Client: The target is a Cro/Cl family transcriptional regulator from Burkholderiales: MNGIEKTIAHFKSLSGVARALNLSGYQVVQQWRESGRVPAEYCPKIEELTEGEVRCEELNDRVNWAYLRQTSVASTAVG

The starting antibody Fv, with heavy (HC) and light (LC) chains each numbered sequentially, is: VH: EVQLVESGGGLIQPGGSLRLSCAASGLTLSKYEMHWVRQAPGKGLEWVSVLAISGNTYYADSVKGRFTISRNNSKNTLYLQMNSLRAEDTAIYYCARFTYSDLDSWGQGTLVTVSS VL: DIQMTQSPSSVSASVGDRVTITCRASQGFSDSFAWYQQKPGKAPQLLIYAASKLASGVPPRFSGSGSGTDFTLTITSLQPEDFASYYCQQDGGGEGITFGGGTKVEIK

Structure prediction before any mutation:
């Protein structure tokens, strides 16, 4: 199951996702489903709201999420 | 078994305030969108408000600025705070759980009558 | 803004009759479409979800169909317990849920 479908299941519908993320309408989520990618700015919010059930890597493959996670850990761990 | 029980309705004068409660059992409210829907006597169903899983809230235009939906997770209870009440707010108020693009569980309703 | 036109507003029919109720949405997404039954003095209850799927405990004489903007509820053999009002519903997202105006089914 891809991250977009897991997101829709978590929020119970396209409209449920749109309301949870304060999007202009369910059509935005439908476009994400069709393109296979969620815009990067929504990915962390989805991961947060789903408590990690849906991860950014499952939503958008154009961002180096591993680097971002490592940088946060590296800065606390003297990297 | 899912049960939703509304309370707090009654007779109130125009301009007054009421808070409706919806106590839930058999479900954890924070895992679902929760809606308020009302029905004026002899009329159809009218959507009022939703509390999304994220905590975002939305309102019908007829109640914006006057009504506030909220919940208390520790009491597993949904609320509708109704201020500046008008005669047209007279209705039975239902709380309902949203799943799979529909309202699959409804309470039995609580009557609000706004009359001088 | 989704607007729902539900027809007829009422119907009077005999036990055993086929009853058809229609809803037309100004804009639609078929798997967000539902039908509710409300008996006098009772809360509404979900009848059909995802346009065509029967809710738990709903007898097979009820069926839903349609896609796009046109949706139909059919009762193939009307029973005395089917005397009720029926409402269609679509989800408009941030604009909320939209209900049809209702259809009152009266048994002769």
């Amino acid at each position: 199951m891809n991250g977009i479908e897991k997101t829709i299941a978590h929020f119970k519908s396209l409209s449920g996702v749109a309301r949870a993320l304060n999007l202009s309408g369910y059509q935005v989520v439908q476009q994400w489903r069709e393109s296979g990618r969620v815009p990067a700015e929504y990915c962390p919010k989805i991961e947060e709201l789903t408590e990690g059930e849906v991860r950014c890597e499952e939503l958008n493959d154009r961002v180096n999420w591993a680097y971002l996670r490592q940088t946060s850990v590296a800065s606390t761990a003297v990297g | 078994e899912v049960q939703l029980v509304e309370s707090g309705g009654g007779l109130i004068q125009p301009g007054g305030s009421l808070r409706l409660s919806c106590a839930a059992s058999g479900l954890t409210l924070s895992k679902y969108e929760m809606h308020w829907v009302r029905q004026a006597p002899g009329k159809g169903l009218e959507w009022v408000s939703v509390l999304a899983i994220s905590g975002n809230t939305y309102y019908a235009d007829s109640v914006k600025g006057r009504f506030t939906i909220s919940r208390n997770n520790s009491k597993n209870t949904l609320y509708l705070q109704m201020n500046s009440l008008r005669a047209e707010d007279t209705a039975i108020y239902y709380c309902a759980r949203f799943t799979y693009s529909d309202l699959d569980s409804w309470g039995q309703g609580t009557l609000v009558t706004v009359s001088s | 803004d989704i607007q729902m036109t539900q027809s007829p507003s009422s119907v009077s029919a005999s036990v055993g009759d086929r009853v058809t109720i229609t809803c037309r949405a100004s804009q639609g997404f078929s798997d967000s479409f539902a039908w509710y039954q409300q008996k006098p003095g009772k809360a509404p209850q979900l009848l059909i979800y995802a346009a065509s799927k029967l809710a738990s405990g709903v007898p097979p004489r009820f069926s839903g169909s349609g896609s796009g903007t046109d949706f139909t509820l059919t009762i193939t053999s009307l029973q005395p317990e089917d005397f009720a009002s029926y409402y269609c519903q679509q989800d408009g997202g941030g604009e909320g849920i939209t209900f049809g105006g209702g259809t009152k089914v009266e048994i002769k």

Consultant: All structures and binding effects here are computed predictions, not experimental measurements.

Client: In the first trial, do HC S54G and HC Y58F reduce affinity?

Consultant: No, they raise predicted affinity and both enter the running best. HC G54 gives up serine's hydrogen bond to the target A20 backbone and most of its packing. HC F58 still rests against target R19, without tyrosine's hydrogen bonds to R19's backbone and target N22. These losses don't explain the gain, but suggest the bonds are dispensable.

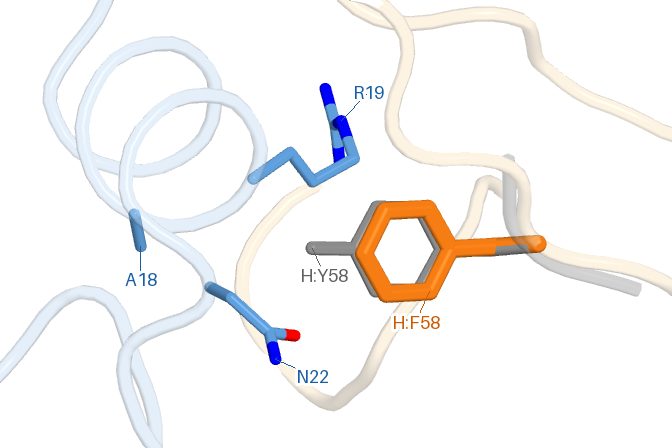
HC Y58F near target A18, R19 and N22, with the old side chain gray, the new orange and target residues blue. Throughout, dashed lines are the polar contacts of just the one model drawn; a bond that most other predictions lack is treated as absent in the text.

Client: Does the variant with HC G54L and LC F29W lose or gain affinity?

Consultant: It loses a great deal in the prediction, and has no reliable bound structure. In the running best, HC G54 grazes target L49 and LC F29 lies against target Y26. Both replacements add bulk, so either could cause crowding.

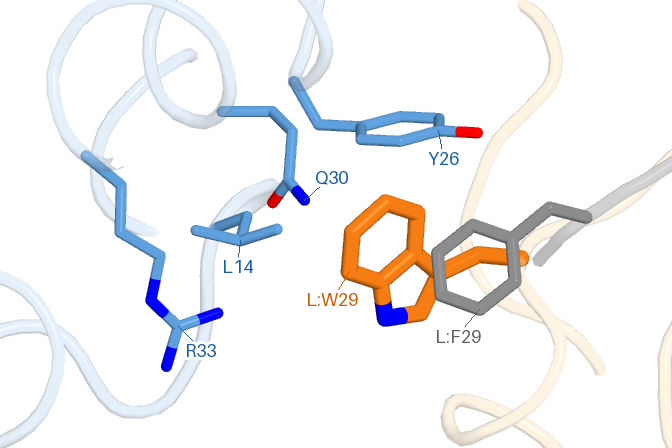
LC F29W laid onto the earlier pose, near target L14, Y26, Q30 and R33.

Client: Any binding penalty from HC G54V with LC D91S?

Consultant: Yes, a large predicted penalty, with the binder's placement uncertain. LC D91 contacts target S15 and forms a salt bridge with target R19, a charge pairing neutral serine cannot supply. Branched valine may also fit poorly in glycine's place, so the cause could lie on either chain.

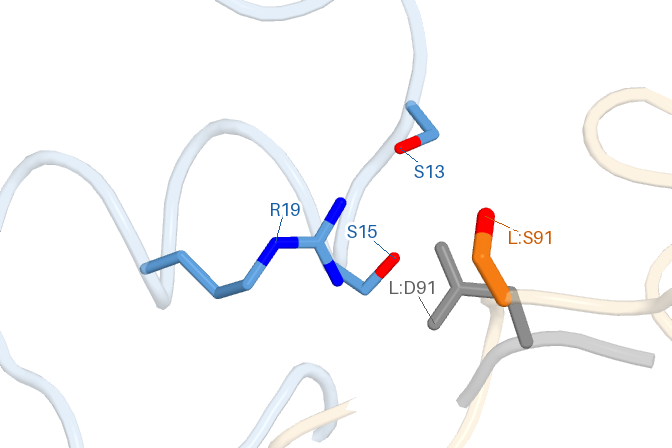
LC D91S with target S13, S15 and R19.

Client: I'm worried HC V50M and HC N56I might wreck binding. Should I be?

Consultant: Yes, binding is predicted to worsen sharply. HC M50 makes fuller contact with target R19, but HC I56 exchanges asparagine's hydrogen bonds to the target R19 and A20 backbone for packing against target N22. HC F98 also leaves target S13. Isoleucine has no polar group to offer that backbone, a plausible cost.

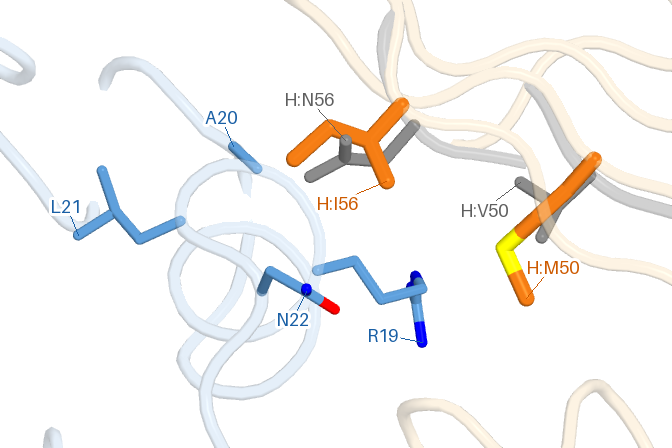
HC N56I and HC V50M with target R19, A20, L21 and N22.

Client: Pick the word for binding with HC A52Q and LC F29L: stronger or weaker?

Consultant: Much weaker, as modelled. HC Q52 loses alanine's contact with target R19, and LC L29 only brushes target S15 and Y26. The binder shifts: HC F98 meets target R19 and HC T99 hydrogen-bonds to target K12, while HC Y32, E33 and I53 lose their packing on target K12, R19 and F11, respectively. Glutamine may be too long for alanine's space.

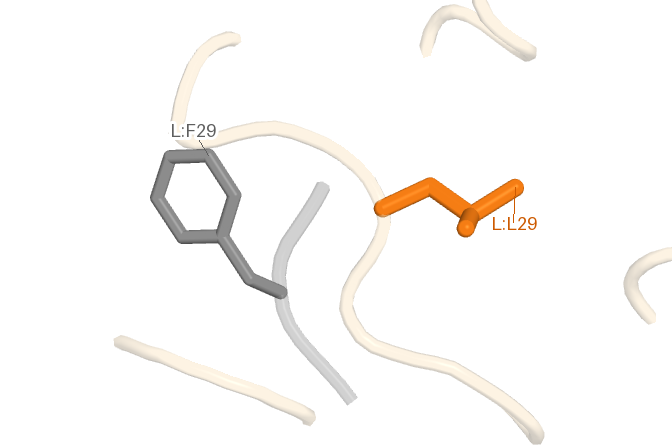
LC F29L, with the old binder laid onto the new pose and no target residue close enough to draw.

Client: Do HC E33Y and HC N56I reduce affinity?

Consultant: Yes, predicted affinity falls steeply, and no dependable pose emerges. The pair removes both HC E33's salt bridge to target R19 and HC N56's hydrogen bonds to the target backbone. Losing two polar anchors around one arginine is the likely problem.

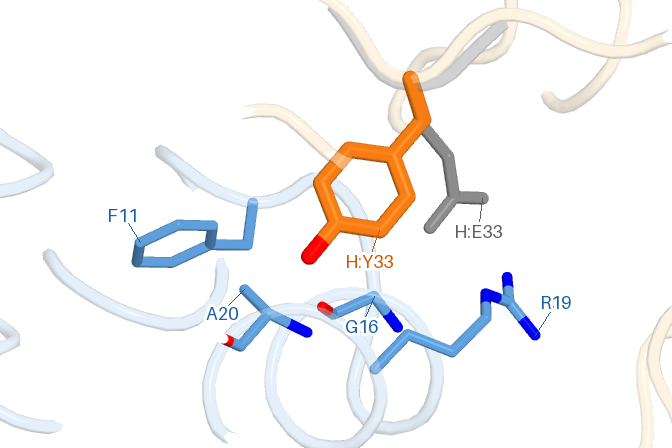
HC E33Y laid onto the earlier pose, near target F11, G16, R19 and A20.

Client: Is affinity lost or gained with HC E33R and LC F29A?

Consultant: A heavy loss is predicted, without a trustworthy complex to inspect. Arginine puts a positive charge where HC E33 pairs with target R19, probably turning attraction into repulsion. LC A29 also lacks the ring that meets target Y26.

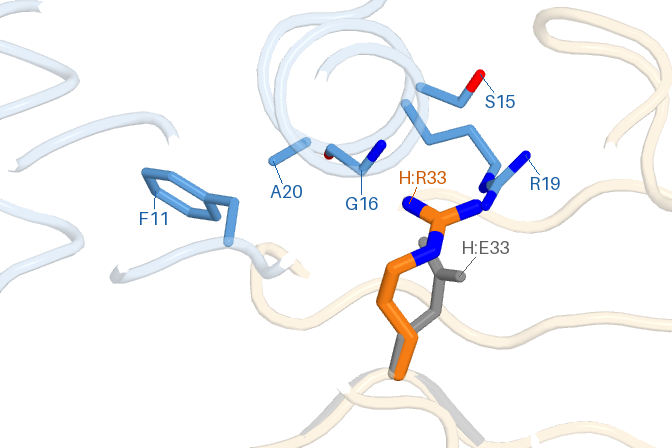
HC E33R laid onto the earlier pose, near target F11, S15, G16, R19 and A20.

Client: Is there a penalty for HC E33A with LC D31L?

Consultant: Yes, a severe computed penalty, and the pose is unresolved. Alanine cannot form the salt bridge to target R19. LC D31 hydrogen-bonds to target S15 and touches target Y26; leucine might preserve packing, but its side chain cannot make that bond. Either loss could matter.

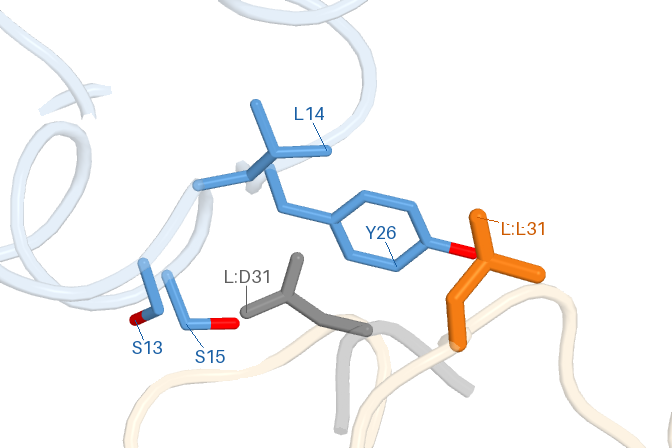
LC D31L laid onto the earlier pose, near target S13, L14, S15 and Y26.

Client: Should I worry about HC A52F with HC I53L?

Consultant: Yes, modelled binding is far worse, with no convincing placement. HC A52 sits against target R19 and HC I53 against target F11. A phenyl ring may overfill a space suited to a methyl group, though leucine's different branching could contribute.

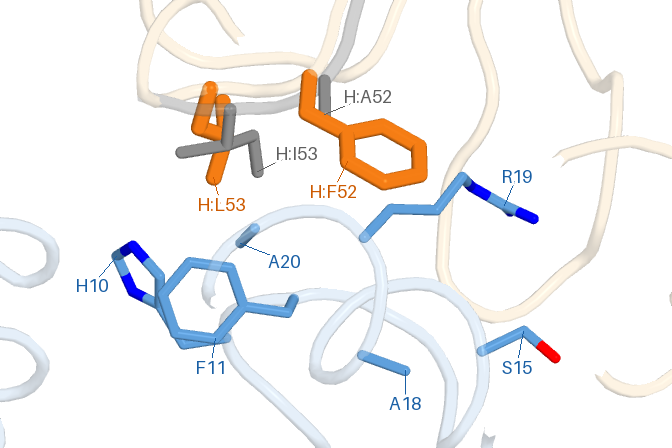
HC I53L and HC A52F laid onto the earlier pose, near target H10, F11, S15, A18, R19 and A20.

Client: Stronger or weaker with HC F98W and LC G94M?

Consultant: Weaker, by prediction. HC W98 keeps target K12, loses S13 and hydrogen-bonds to the target F11 backbone. LC M94 reaches target G25, where glycine only skims target R19. HC Y100 gains target A9, while HC Y32 loses target K12. New contacts evidently need not compensate for those displaced.

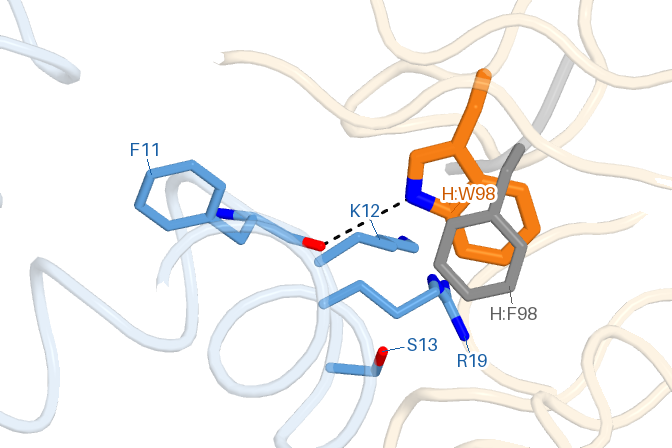
HC F98W with target F11, K12, S13 and R19.

Client: Do HC E33Q and HC V50L lower affinity?

Consultant: Yes, they lower predicted affinity. HC Q33 loses the salt bridge and scarcely reaches target G16 and R19. HC L50 packs more fully against that arginine and the LC G94 backbone hydrogen-bonds to it, while HC F98 loses target S13. Glutamine resembles glutamate in shape, so the missing charge is the likeliest cause.

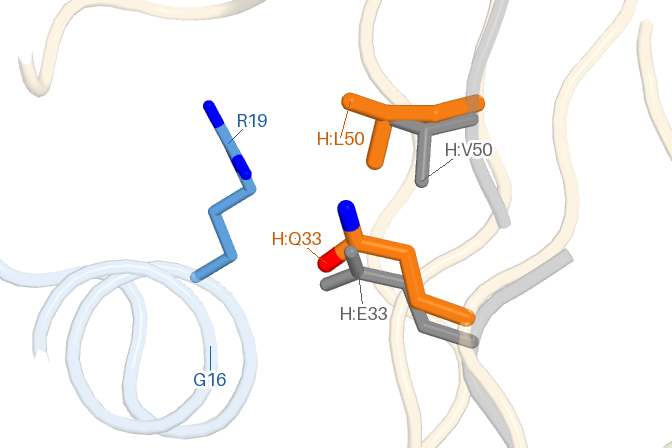
HC E33Q and HC V50L with target G16 and R19.

Client: Does HC L103S with LC S32E lose or gain affinity?

Consultant: It gains predicted affinity, and both mutations join the running best. LC S32 has no stable contact, whereas the longer glutamate reaches target S13 and hydrogen-bonds to the target L14 and S15 backbone and S15's side chain. HC Y100 replaces HC F98 against target S13. HC position 103 makes no lasting contact either way, but could act indirectly through its loop.

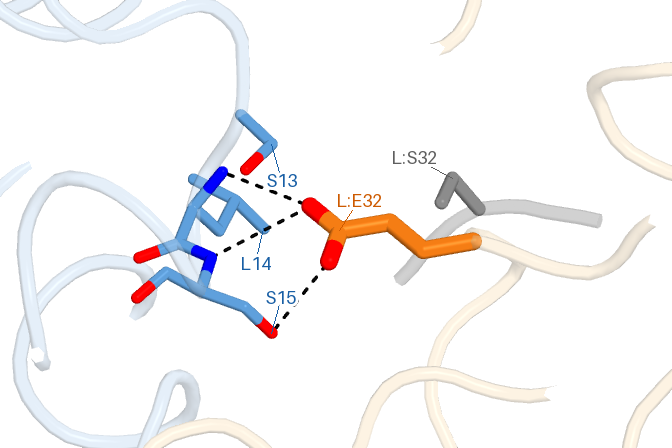
LC S32E with target S13, L14 and S15.

Client: Any penalty from HC A52Y and LC G28L?

Consultant: Yes, a large one is expected, with no credible bound arrangement. LC G28 only grazes target Y26, and leucine might strain its loop. Tyrosine again enlarges HC A52 beside target R19, consistent with limited room there.

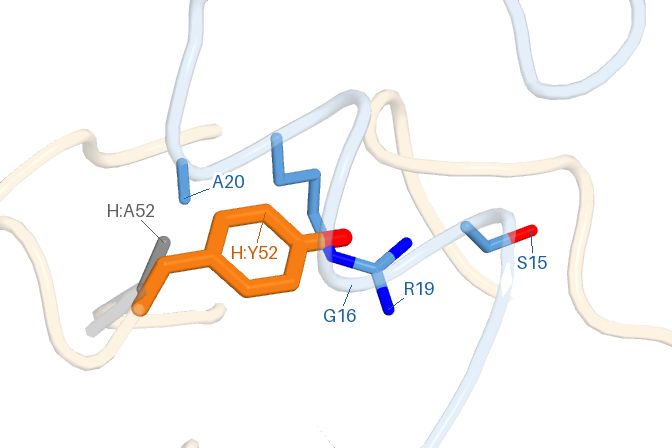
HC A52Y laid onto the earlier pose, near target S15, G16, R19 and A20.

Client: Might HC F58W and LC F29L wreck binding?

Consultant: No, they seem to leave predicted binding alone, so the running best stays. HC W58 keeps target R19 and adds N22, LC L29 loosens on target Y26, and the LC D91 backbone gains a hydrogen bond to target S15. Tolerance of LC F29L here points toward HC A52Q as the trouble in their shared trial.

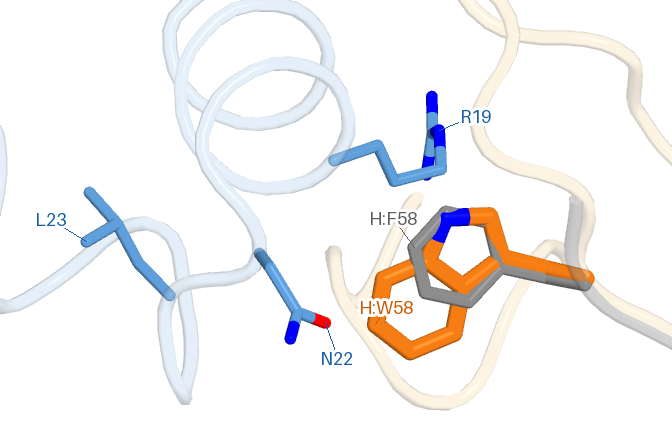
HC F58W with target R19, N22 and L23.

Client: Is binding stronger or weaker with HC F58Y and LC E32S?

Consultant: Neither; it is modelled as about equal, and neither reversion is kept. HC Y58 regains hydrogen bonds to target N22 and the R19 backbone, while LC S32 loses glutamate's bonds and merely brushes target S13. LC G93 loses its bond to target S15, and HC Y100 gains target K12. These changes may cancel, or each may matter little.

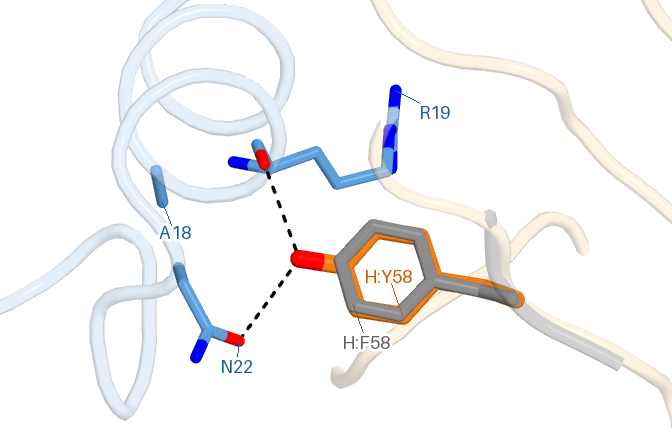
HC F58Y with target A18, R19 and N22.

Client: Do HC H35D and LC E32S reduce affinity?

Consultant: No, computed affinity is about the same, and the running best stands. HC D35 loses histidine's marginal contact with target R19, and LC S32 releases target S13, L14 and S15. New hydrogen bonds, from HC Y100 to target R19 and the LC D91 backbone to target S15, may compensate.

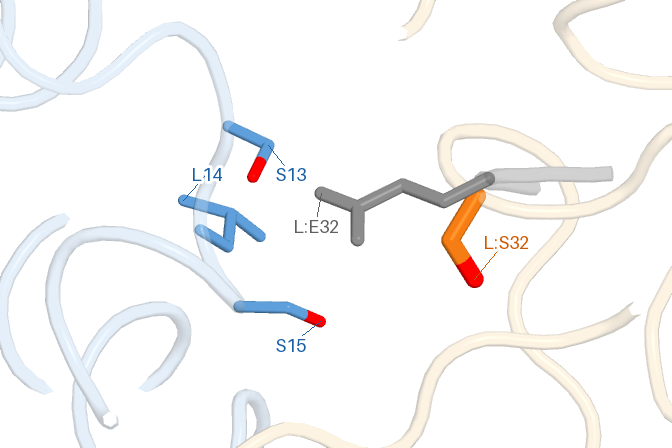
LC E32S with target S13, L14 and S15.

Client: Do LC E32D and LC G94F bring a loss or a gain?

Consultant: Neither is predicted, so they aren't carried forward. The shorter LC D32 keeps hydrogen bonds to target S15 but loses S13 and L14. LC F94 spreads across target R19, N22 and L23, where glycine hardly touches, and HC Y100 gains target K12. The added packing brings no net benefit.

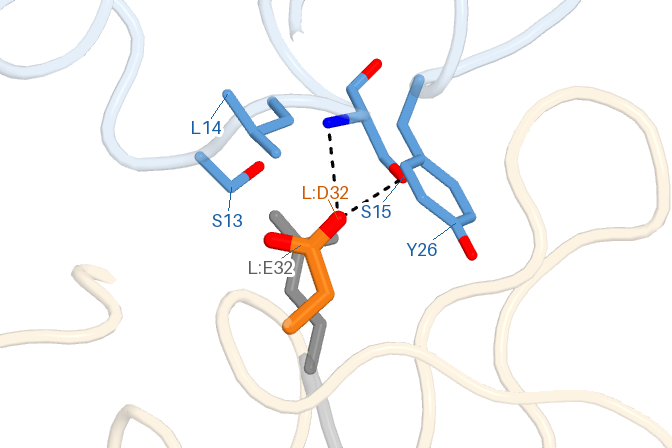
LC E32D with target S13, L14, S15 and Y26.

Client: Should I fear for binding with HC Y32V and LC E32S?

Consultant: No, they are predicted to enhance it, and both are kept. HC V32 gives up tyrosine's contact with target K12, which HC Y100 now meets. LC S32 sheds glutamate's hydrogen bonds, while LC D31 gains packing on target L14. Yet LC D91 loses target S15, LC G93 loses its bonds to target S15 and R19, and positive HC R97 approaches positive target K12. The contacts don't readily explain the improvement.

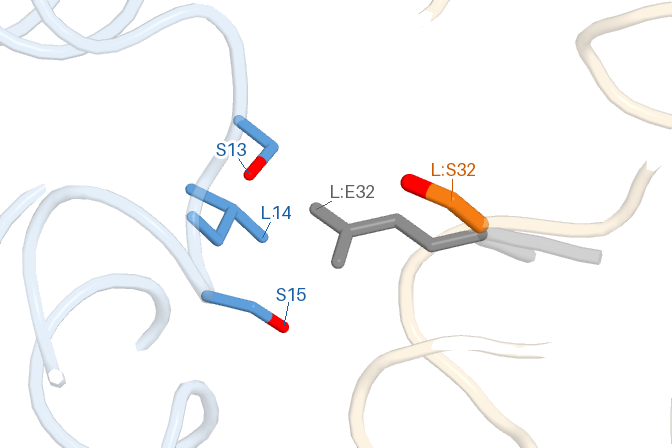
LC E32S beside target S13, L14 and S15.

Client: Which design is best overall?

Consultant: That last variant, predicted to bind far better than the start. It carries HC Y32V, S54G, Y58F and L103S, with the LC back at its starting sequence: VH: EVQLVESGGGLIQPGGSLRLSCAASGLTLSKVEMHWVRQAPGKGLEWVSVLAIGGNTFYADSVKGRFTISRNNSKNTLYLQMNSLRAEDTAIYYCARFTYSDSDSWGQGTLVTVSS VL: DIQMTQSPSSVSASVGDRVTITCRASQGFSDSFAWYQQKPGKAPQLLIYAASKLASGVPPRFSGSGSGTDFTLTITSLQPEDFASYYCQQDGGGEGITFGGGTKVEIK

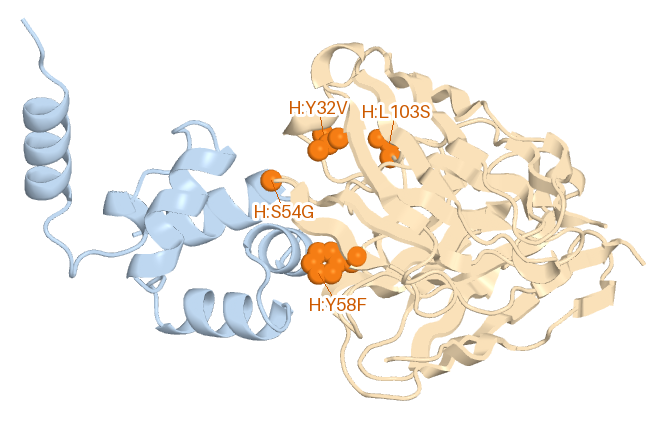
The whole final complex, target pale blue and binder pale orange, with side chains that differ from the start as orange spheres.

Client: What does this target want from a binder?

Consultant: The predictions favor enclosing target R19. Acidic HC E33 and LC D91 pair with its charge, while compact HC V50 and A52 and aromatic HC F58 pack around it. Polar HC N56 hydrogen-bonds to the target R19 and A20 backbone. Around that core, hydrophobic HC I53 meets target F11, aromatic HC Y100 covers target K12 and S13, and basic HC K31 pairs with target E51. LC D31 supplies hydrogen bonds to target L14 and S15 and packs against target Y26.

Because mutations come in pairs, single-position lessons remain inferences. Still, the predictions favor keeping both acids beside target R19 and small residues at HC 52 and 54, and avoiding hydrophobic replacements for HC N56 or LC D31. HC 58 appears to accept different aromatic rings, and LC 32 either serine or an acid. They give no reason to add bulk simply to make more contacts.